The target is a bacterial 8-oxo-dGTP diphosphatase.

Target sequence: MKKVEVVAAILMHNDEILCAQRAENKLEYISKKFEFPGGKIEAGETHQEALKRELQEELDINPEINELYLTVVHQYPDFELTMHSFVCKMPNRKITLKEHISYVWLKKEDFLELDWAAADLPIVYKMMQDE

Starting nanobody, numbered sequentially along the chain: QVQLVESGGGLVQAGGSLRLSCAASGSLYGILSMGWYRQAPGKQREVVATSTPGGKVSYADSVKGRFTISRDNDKNTVDLQMNNLKPEDTADYYCRAILKTGSTEWELYWGQGTQVTVSS

Folding the sequences together gives this model.
Amino acid sequence: MKKVEVVAAILMHNDEILCAQRAENKLEYISKKFEFPGGKIEAGETHQEALKRELQEELDINPEINELYLTVVHQYPDFELTMHSFVCKMPNRKITLKEHISYVWLKKEDFLELDWAAADLPIVYKMMQDE
Amino acid sequence: QVQLVESGGGLVQAGGSLRLSCAASGSLYGILSMGWYRQAPGKQREVVATSTPGGKVSYADSVKGRFTISRDNDKNTVDLQMNNLKPEDTADYYCRAILKTGSTEWELYWGQGTQVTVSS
């Protein structure tokens, strides 16, 4: 079983959170799903280093990376994903999509209107329960 | 300019039925979600029912079995059939949609609302 370790950003501006839609993919279970932006941790990187790199590459932003929010271990059909999510406060909503096909800024109570990637759902549910 | 326009509200006796309709009009590139929210006097706005493009529907516990949401993708409408109405269903009902009017950003749009009053 292939194992992949990733970092993800909960990008917040006021009470809204960036939800980004993945491009079409041959893997149906992630194709066009909504997710928290991020990507793989590369050799020698800390979580913070990996996330800063991914946010620059995918969204052209460099926010401060704050606290770890939740680590998810999820079994997809083709691999096991370990995802470390971090709160990242944004000074504004300015982003430039480089890889995702669309995005929405939503309040947490609206999250279930999106079709989330399965690995992201535990983060979604925790946020909807937290105050 | 995109607009959501509700219709079908009014006064009904307890146990009766109403059908609400909402139409999305204007230039739009897509509809991600459409749904109904309500706000009773002195209370916070709450979700009643939502429908996604894939046909997934969700209902508030208080309306399950009594309310049915349906979409017409050709007309860009969402309807709410409300059966066995109760006085506690009295509220302003709002259509809400997540729409894309440009290439990349989804945004929330609200209708003006339609009043439903259920008398005992």

All structures and outcomes described here were predicted by computer, and none was measured.

The first step combined three CDR3 swaps, Arg96Lys, Ile98Val and Glu105Met. On the target, Arg96 had formed salt bridges with Asp110 and Glu113, Ile98 had rested on Glu113, and Glu105 had paired with Arg93 and hydrogen-bonded to Tyr103. The combination was computed to be unfavorable. Lys96 and Val98 kept their partners, but Met105 only lay against Tyr103. Its lost polar contacts were the likeliest cost, although the swaps were not separated.

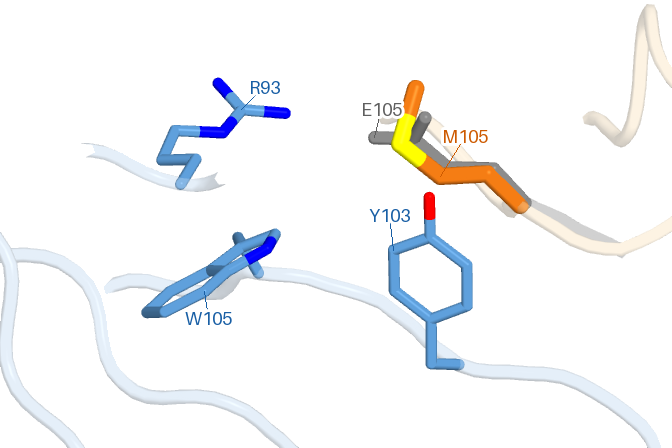
Glu105Met beside target Arg93, Tyr103 and Trp105, with the old side chain gray, the new one orange and the target's residues blue. Each close-up shows one of several predicted models, with close polar atoms joined by dashes; the text counts only contacts that most of the models share.

Arg96Tyr and Leu108Trp came next, replacing the same salt-bridging arginine and a CDR3 leucine that touched target Leu106. This pair was computed to be strongly unfavorable. The nanobody could no longer be placed reliably on the target. Losing the positive charge opposite two acids, or adding two bulky rings, may have been responsible.

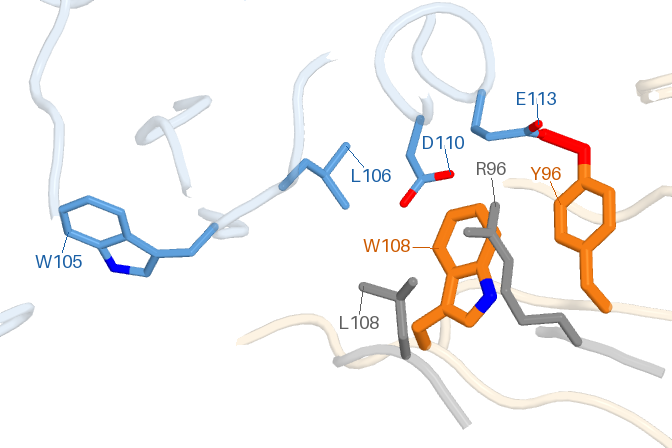
Leu108Trp and Arg96Tyr with target Trp105, Leu106, Asp110 and Glu113.

Pro53Asn changed a CDR2 residue that had no consistent contact with the target. The swap was computed to be favorable and gave a new best design so far. Asn53 also stayed clear of the target, but its neighbor Thr52 now leaned on target Glu113. Removing the rigid proline perhaps let the loop settle closer.

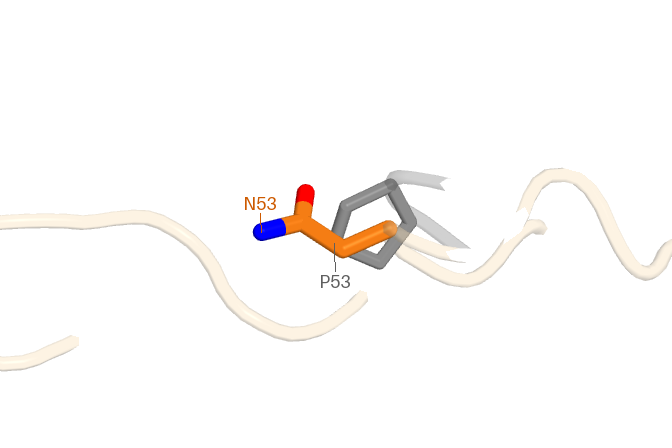
Pro53Asn, with no target residue near enough to be drawn.

With Asn53 in place, Arg96Gly was paired with Thr104Lys. Besides the arginine's salt bridges, this involved a CDR3 threonine that lay against target Leu97 and Tyr103 and made a backbone hydrogen bond with the latter. The computed effect was highly unfavorable. The nanobody took up a different position, with Gly96 making no lasting contact and Lys104 bonding to the backbone of target Leu68 and Thr71. Without the arginine, the original site had probably lost an anchor, though the lysine may have contributed.

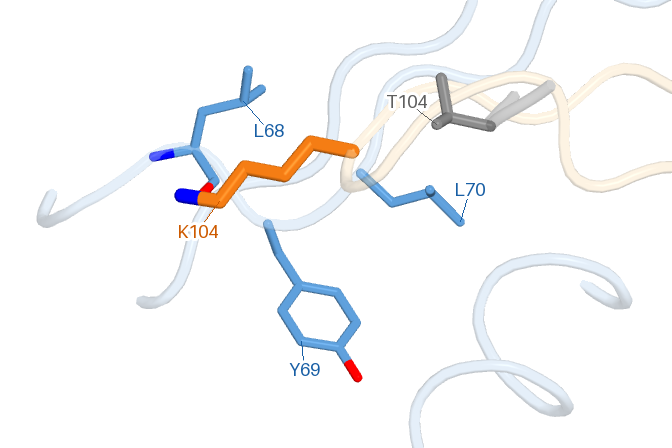
Thr104Lys near target Leu68, Tyr69 and Leu70, with the earlier binder superimposed on this step's model.

In CDR1, Leu32Phe enlarged a side chain that sat against target Phe34 and Leu114. It was computed to be unfavorable. The ring reached both residues, but the adjacent binder Ser33 no longer packed against target Glu113, suggesting that the extra bulk nudged the loop out of place.

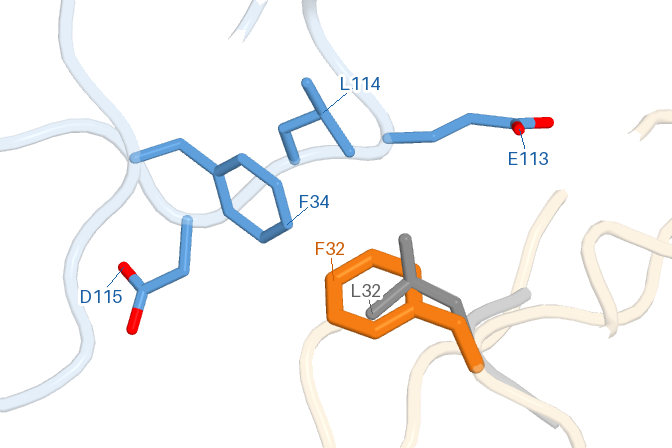
Leu32Phe among target Phe34, Glu113, Leu114 and Asp115.

The next step joined Gly54Ile in CDR2 with Trp106Phe in CDR3. Gly54 had no regular partner, whereas Trp106 covered target Phe34, Ser102, Tyr103 and Val104, hydrogen-bonding to Ser102 and to the Tyr103 backbone. Together the swaps were computed to be favorable, and both were carried forward.

Ile54 reached target Asp115. Phe106 kept the backbone bond and the packing on Phe34, Ser102 and Val104, while binder Lys100 took over the hydrogen bond to Ser102. Binder Tyr37 lost its bond to target Glu113, and binder Leu108 left target Leu106. The added CDR2 contact or the smaller ring could each have supplied the gain.

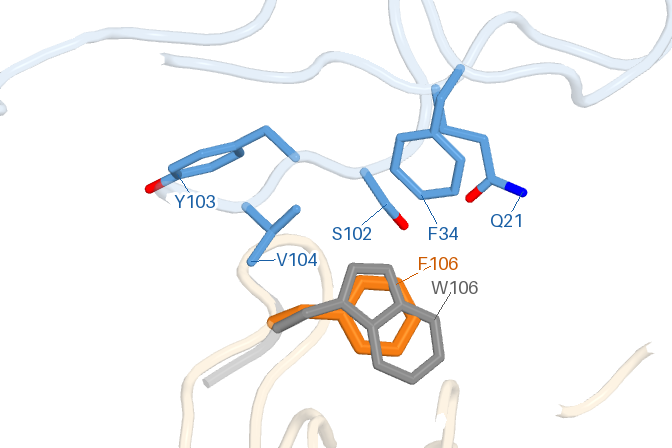
Trp106Phe with target Gln21, Phe34, Ser102, Tyr103 and Val104.

Thr104Ile returned to the threonine lying on target Leu97 and Tyr103. This swap was computed to be roughly neutral and was not kept. Ile104 preserved the packing and the backbone bond to Tyr103, and its backbone also bonded to target Ser102. The threonine hydroxyl therefore seemed dispensable.

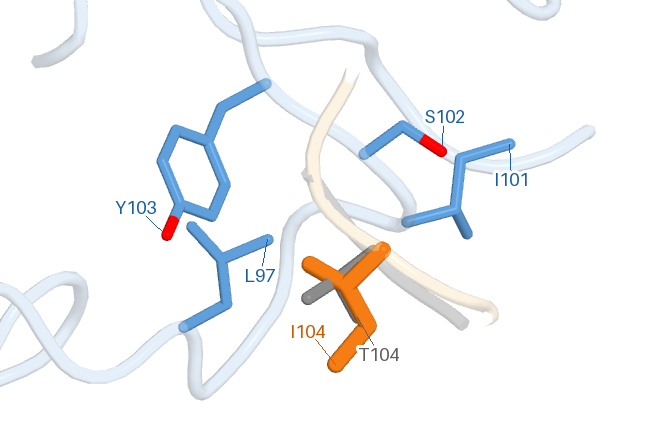
Thr104Ile beside target Leu97, Ile101, Ser102 and Tyr103.

Thr50Asp altered a CDR2 residue that rested on target Glu113. The change was computed to be very unfavorable. Asp50 placed a negative charge close to that glutamate, and binder Ser33 stopped packing against it. Repulsion between the two acids was the probable cause.

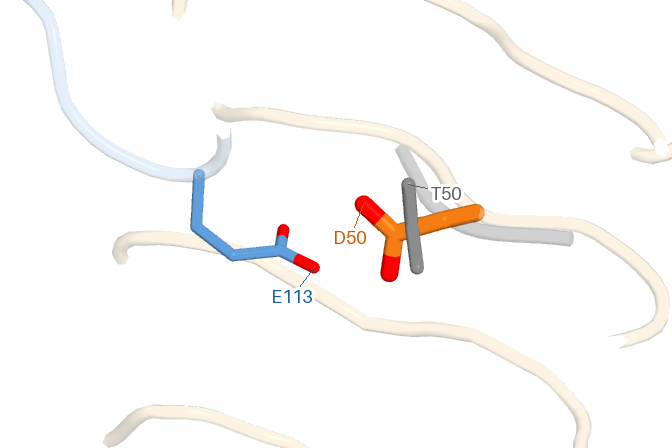
Thr50Asp next to target Glu113.

Thr52His, Ile54Phe and Phe106His were then made together. On the target, Thr52 had touched Glu113, Ile54 had touched Asp115, and Phe106 had covered Phe34, Ser102 and Val104. The set was computed to be strongly unfavorable.

His52 added a bond to the Glu113 backbone, Phe54 shifted to target Lys32, and His106 bonded to Ser102 but lost Phe34. Among other rearrangements, binder Lys56 and Lys100 lost their hydrogen bonds to the target. A polar ring may have suited the hydrophobic patch at Phe34 poorly, but no single swap could be blamed.

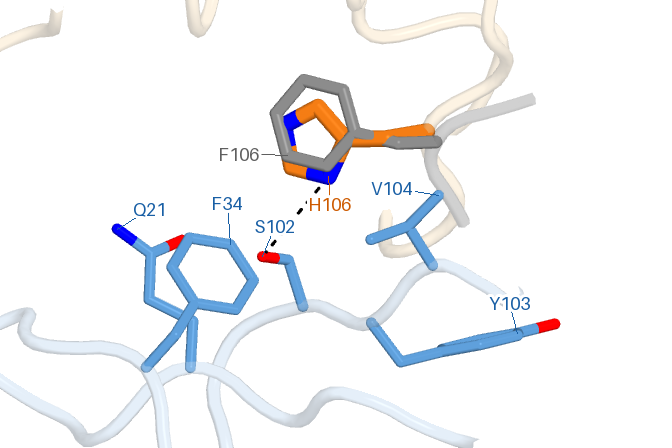
Phe106His with target Gln21, Phe34, Ser102, Tyr103 and Val104.

Leu32Phe was tried again, now in the design carrying Ile54 and Phe106, where the leucine touched only target Phe34. Here the computed result was severely unfavorable. No dependable arrangement of the complex emerged, leaving no contacts to explain it. Both attempts were consistent with limited room at this position.

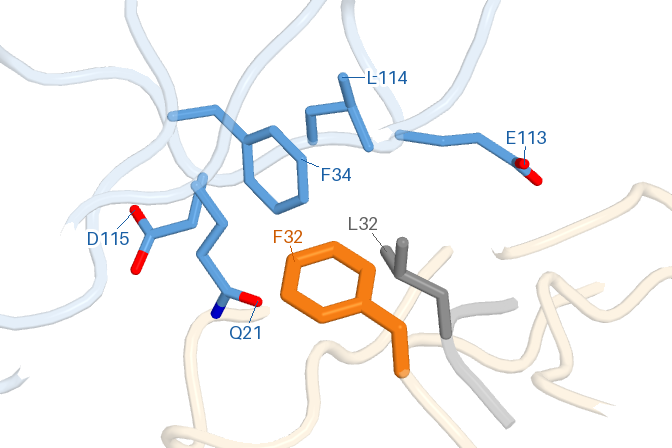
Leu32Phe with target Gln21, Phe34, Glu113, Leu114 and Asp115.

Another step combined Ser33Tyr, Ile54Leu and Ser103Ile, one in each CDR. Ser33 had hydrogen-bonded to target Glu113 and packed against it, Ile54 had met Asp115, and Ser103 had only grazed target Ile101 and Ser102. The three were computed to be highly unfavorable, and the nanobody's placement became uncertain. Crowding by the tyrosine was plausible, though it was not tested alone.

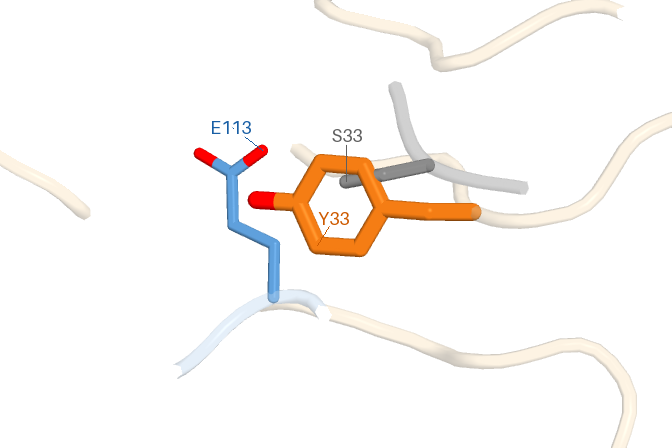
Ser33Tyr beside target Glu113.

Glu105Tyr was a single swap at the glutamate that paired with target Arg93 and hydrogen-bonded to Tyr103. It was computed to be unfavorable. Tyr105 lay against Tyr103 but made neither polar contact. Binder Thr104 also lost its packing on Tyr103, and Lys100 its bond to target Ser102. As with methionine, packing apparently could not replace the charge pair.

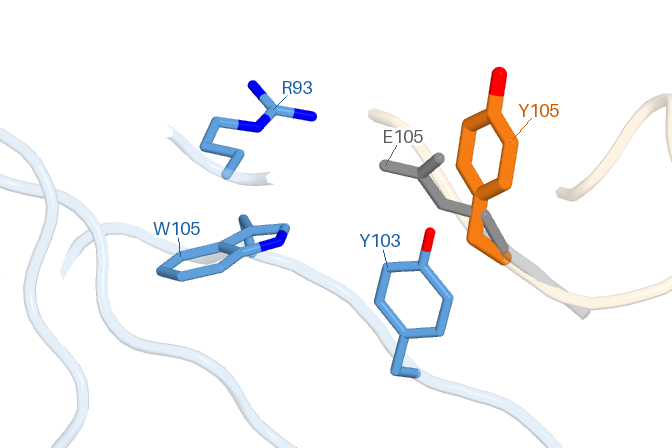
Glu105Tyr with target Arg93, Tyr103 and Trp105.

Leu32Ile, Ile54Tyr and Thr104Pro followed as one step. The old residues had touched target Phe34, Asp115, and Leu97 with Tyr103, respectively. This combination was computed to be favorable and became the best design so far.

Ile32 reached both Phe34 and Leu114. Tyr54 lay on Leu114 and Asp115 and hydrogen-bonded to the backbone of target Leu112 and Leu114. Pro104 retained the threonine's contacts, including the backbone bond, for which a proline can offer its carbonyl. Binder Tyr37 regained target Glu113, while Lys56 let go of Leu112. The tyrosine's new bonds offered the most visible explanation, but a better fit from Ile32 or a loop stiffened by Pro104 could also have helped.

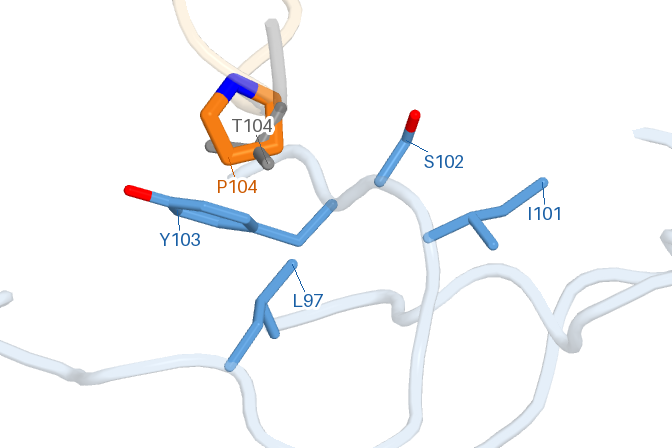
Thr104Pro beside target Leu97, Ile101, Ser102 and Tyr103.

On that design, Ser33Arg replaced the serine that hydrogen-bonded to target Glu113. Its computed effect was strongly unfavorable. Arg33 bonded to the backbone of Leu112 and Glu113 without forming a salt bridge. Binder Tyr54 lost both its bonds to the target backbone, and Thr52 lost its contact with Glu113. The long side chain seemingly displaced its neighbors, in keeping with the earlier tyrosine at this position.

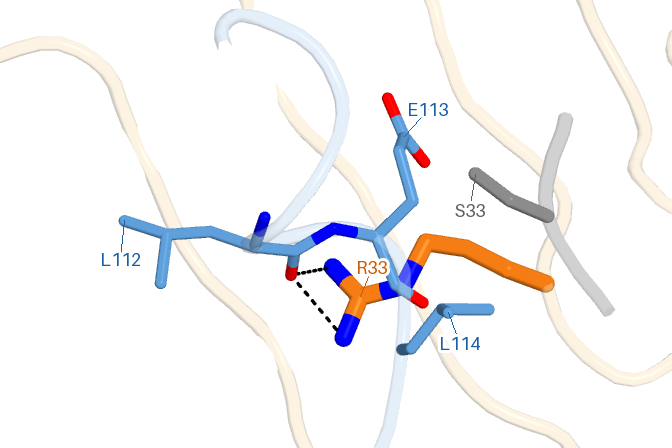
Ser33Arg with target Leu112, Glu113 and Leu114.

Glu105Asp and Phe106Met changed adjacent CDR3 residues, the glutamate bound to target Arg93 and Tyr103 and the ring lying on Phe34, Ser102 and Val104. The pair was computed to be unfavorable. Met106 kept the ring's contacts, but Asp105 made neither the salt bridge nor the hydrogen bond. Binder Pro104 left target Leu97, and Lys100 switched from target Ser102 to Gln21. Aspartate was probably too short despite its charge, though the methionine's share was unknown.

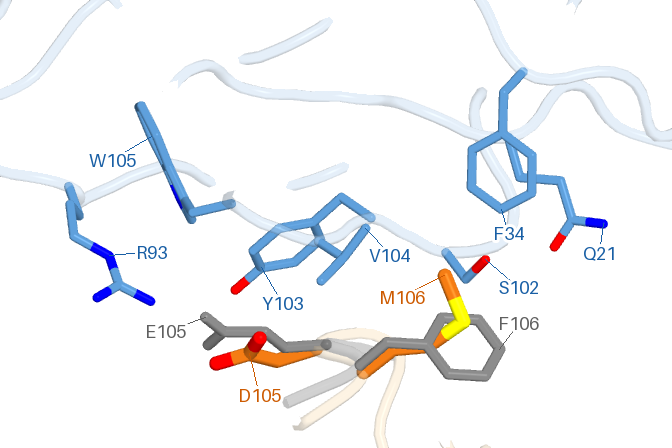
Phe106Met and Glu105Asp with target Gln21, Phe34, Arg93, Ser102, Tyr103, Val104 and Trp105.

The best design overall carried Leu32Ile, Pro53Asn, Gly54Tyr, Thr104Pro and Trp106Phe. It was computed to be much more favorable than the starting nanobody, and its interface was predicted with confidence.

Final sequence: QVQLVESGGGLVQAGGSLRLSCAASGSLYGIISMGWYRQAPGKQREVVATSTNYGKVSYADSVKGRFTISRDNDKNTVDLQMNNLKPEDTADYYCRAILKTGSPEFELYWGQGTQVTVSS

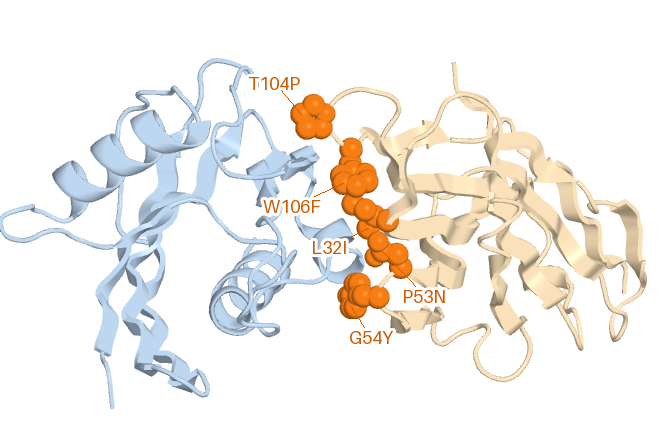
The final complex, with the target pale blue, the binder pale orange and the side chains that differ from the start as orange spheres.

The predictions favored a binder built around target Glu113. Arg96 paired with it and with Asp110, Ser33 and framework Tyr37 hydrogen-bonded to it, and Thr52 and Ile98 packed against it. Nearby, the best design had an aliphatic residue at binder position 32 for target Phe34 and Leu114, no proline at 53, and a tyrosine at 54 to reach the target backbone.

Along the target strand containing Tyr103, the predictions favored CDR3 backbone pairing, with proline, threonine or isoleucine at binder position 104, a full-length glutamate at 105 for target Arg93, and a hydrophobic ring at 106. They argued against an acid at binder position 50, phenylalanine at 32, large side chains at 33 and giving up the salt bridge at 105. Every design that replaced Arg96 also fared worse, although each carried other swaps.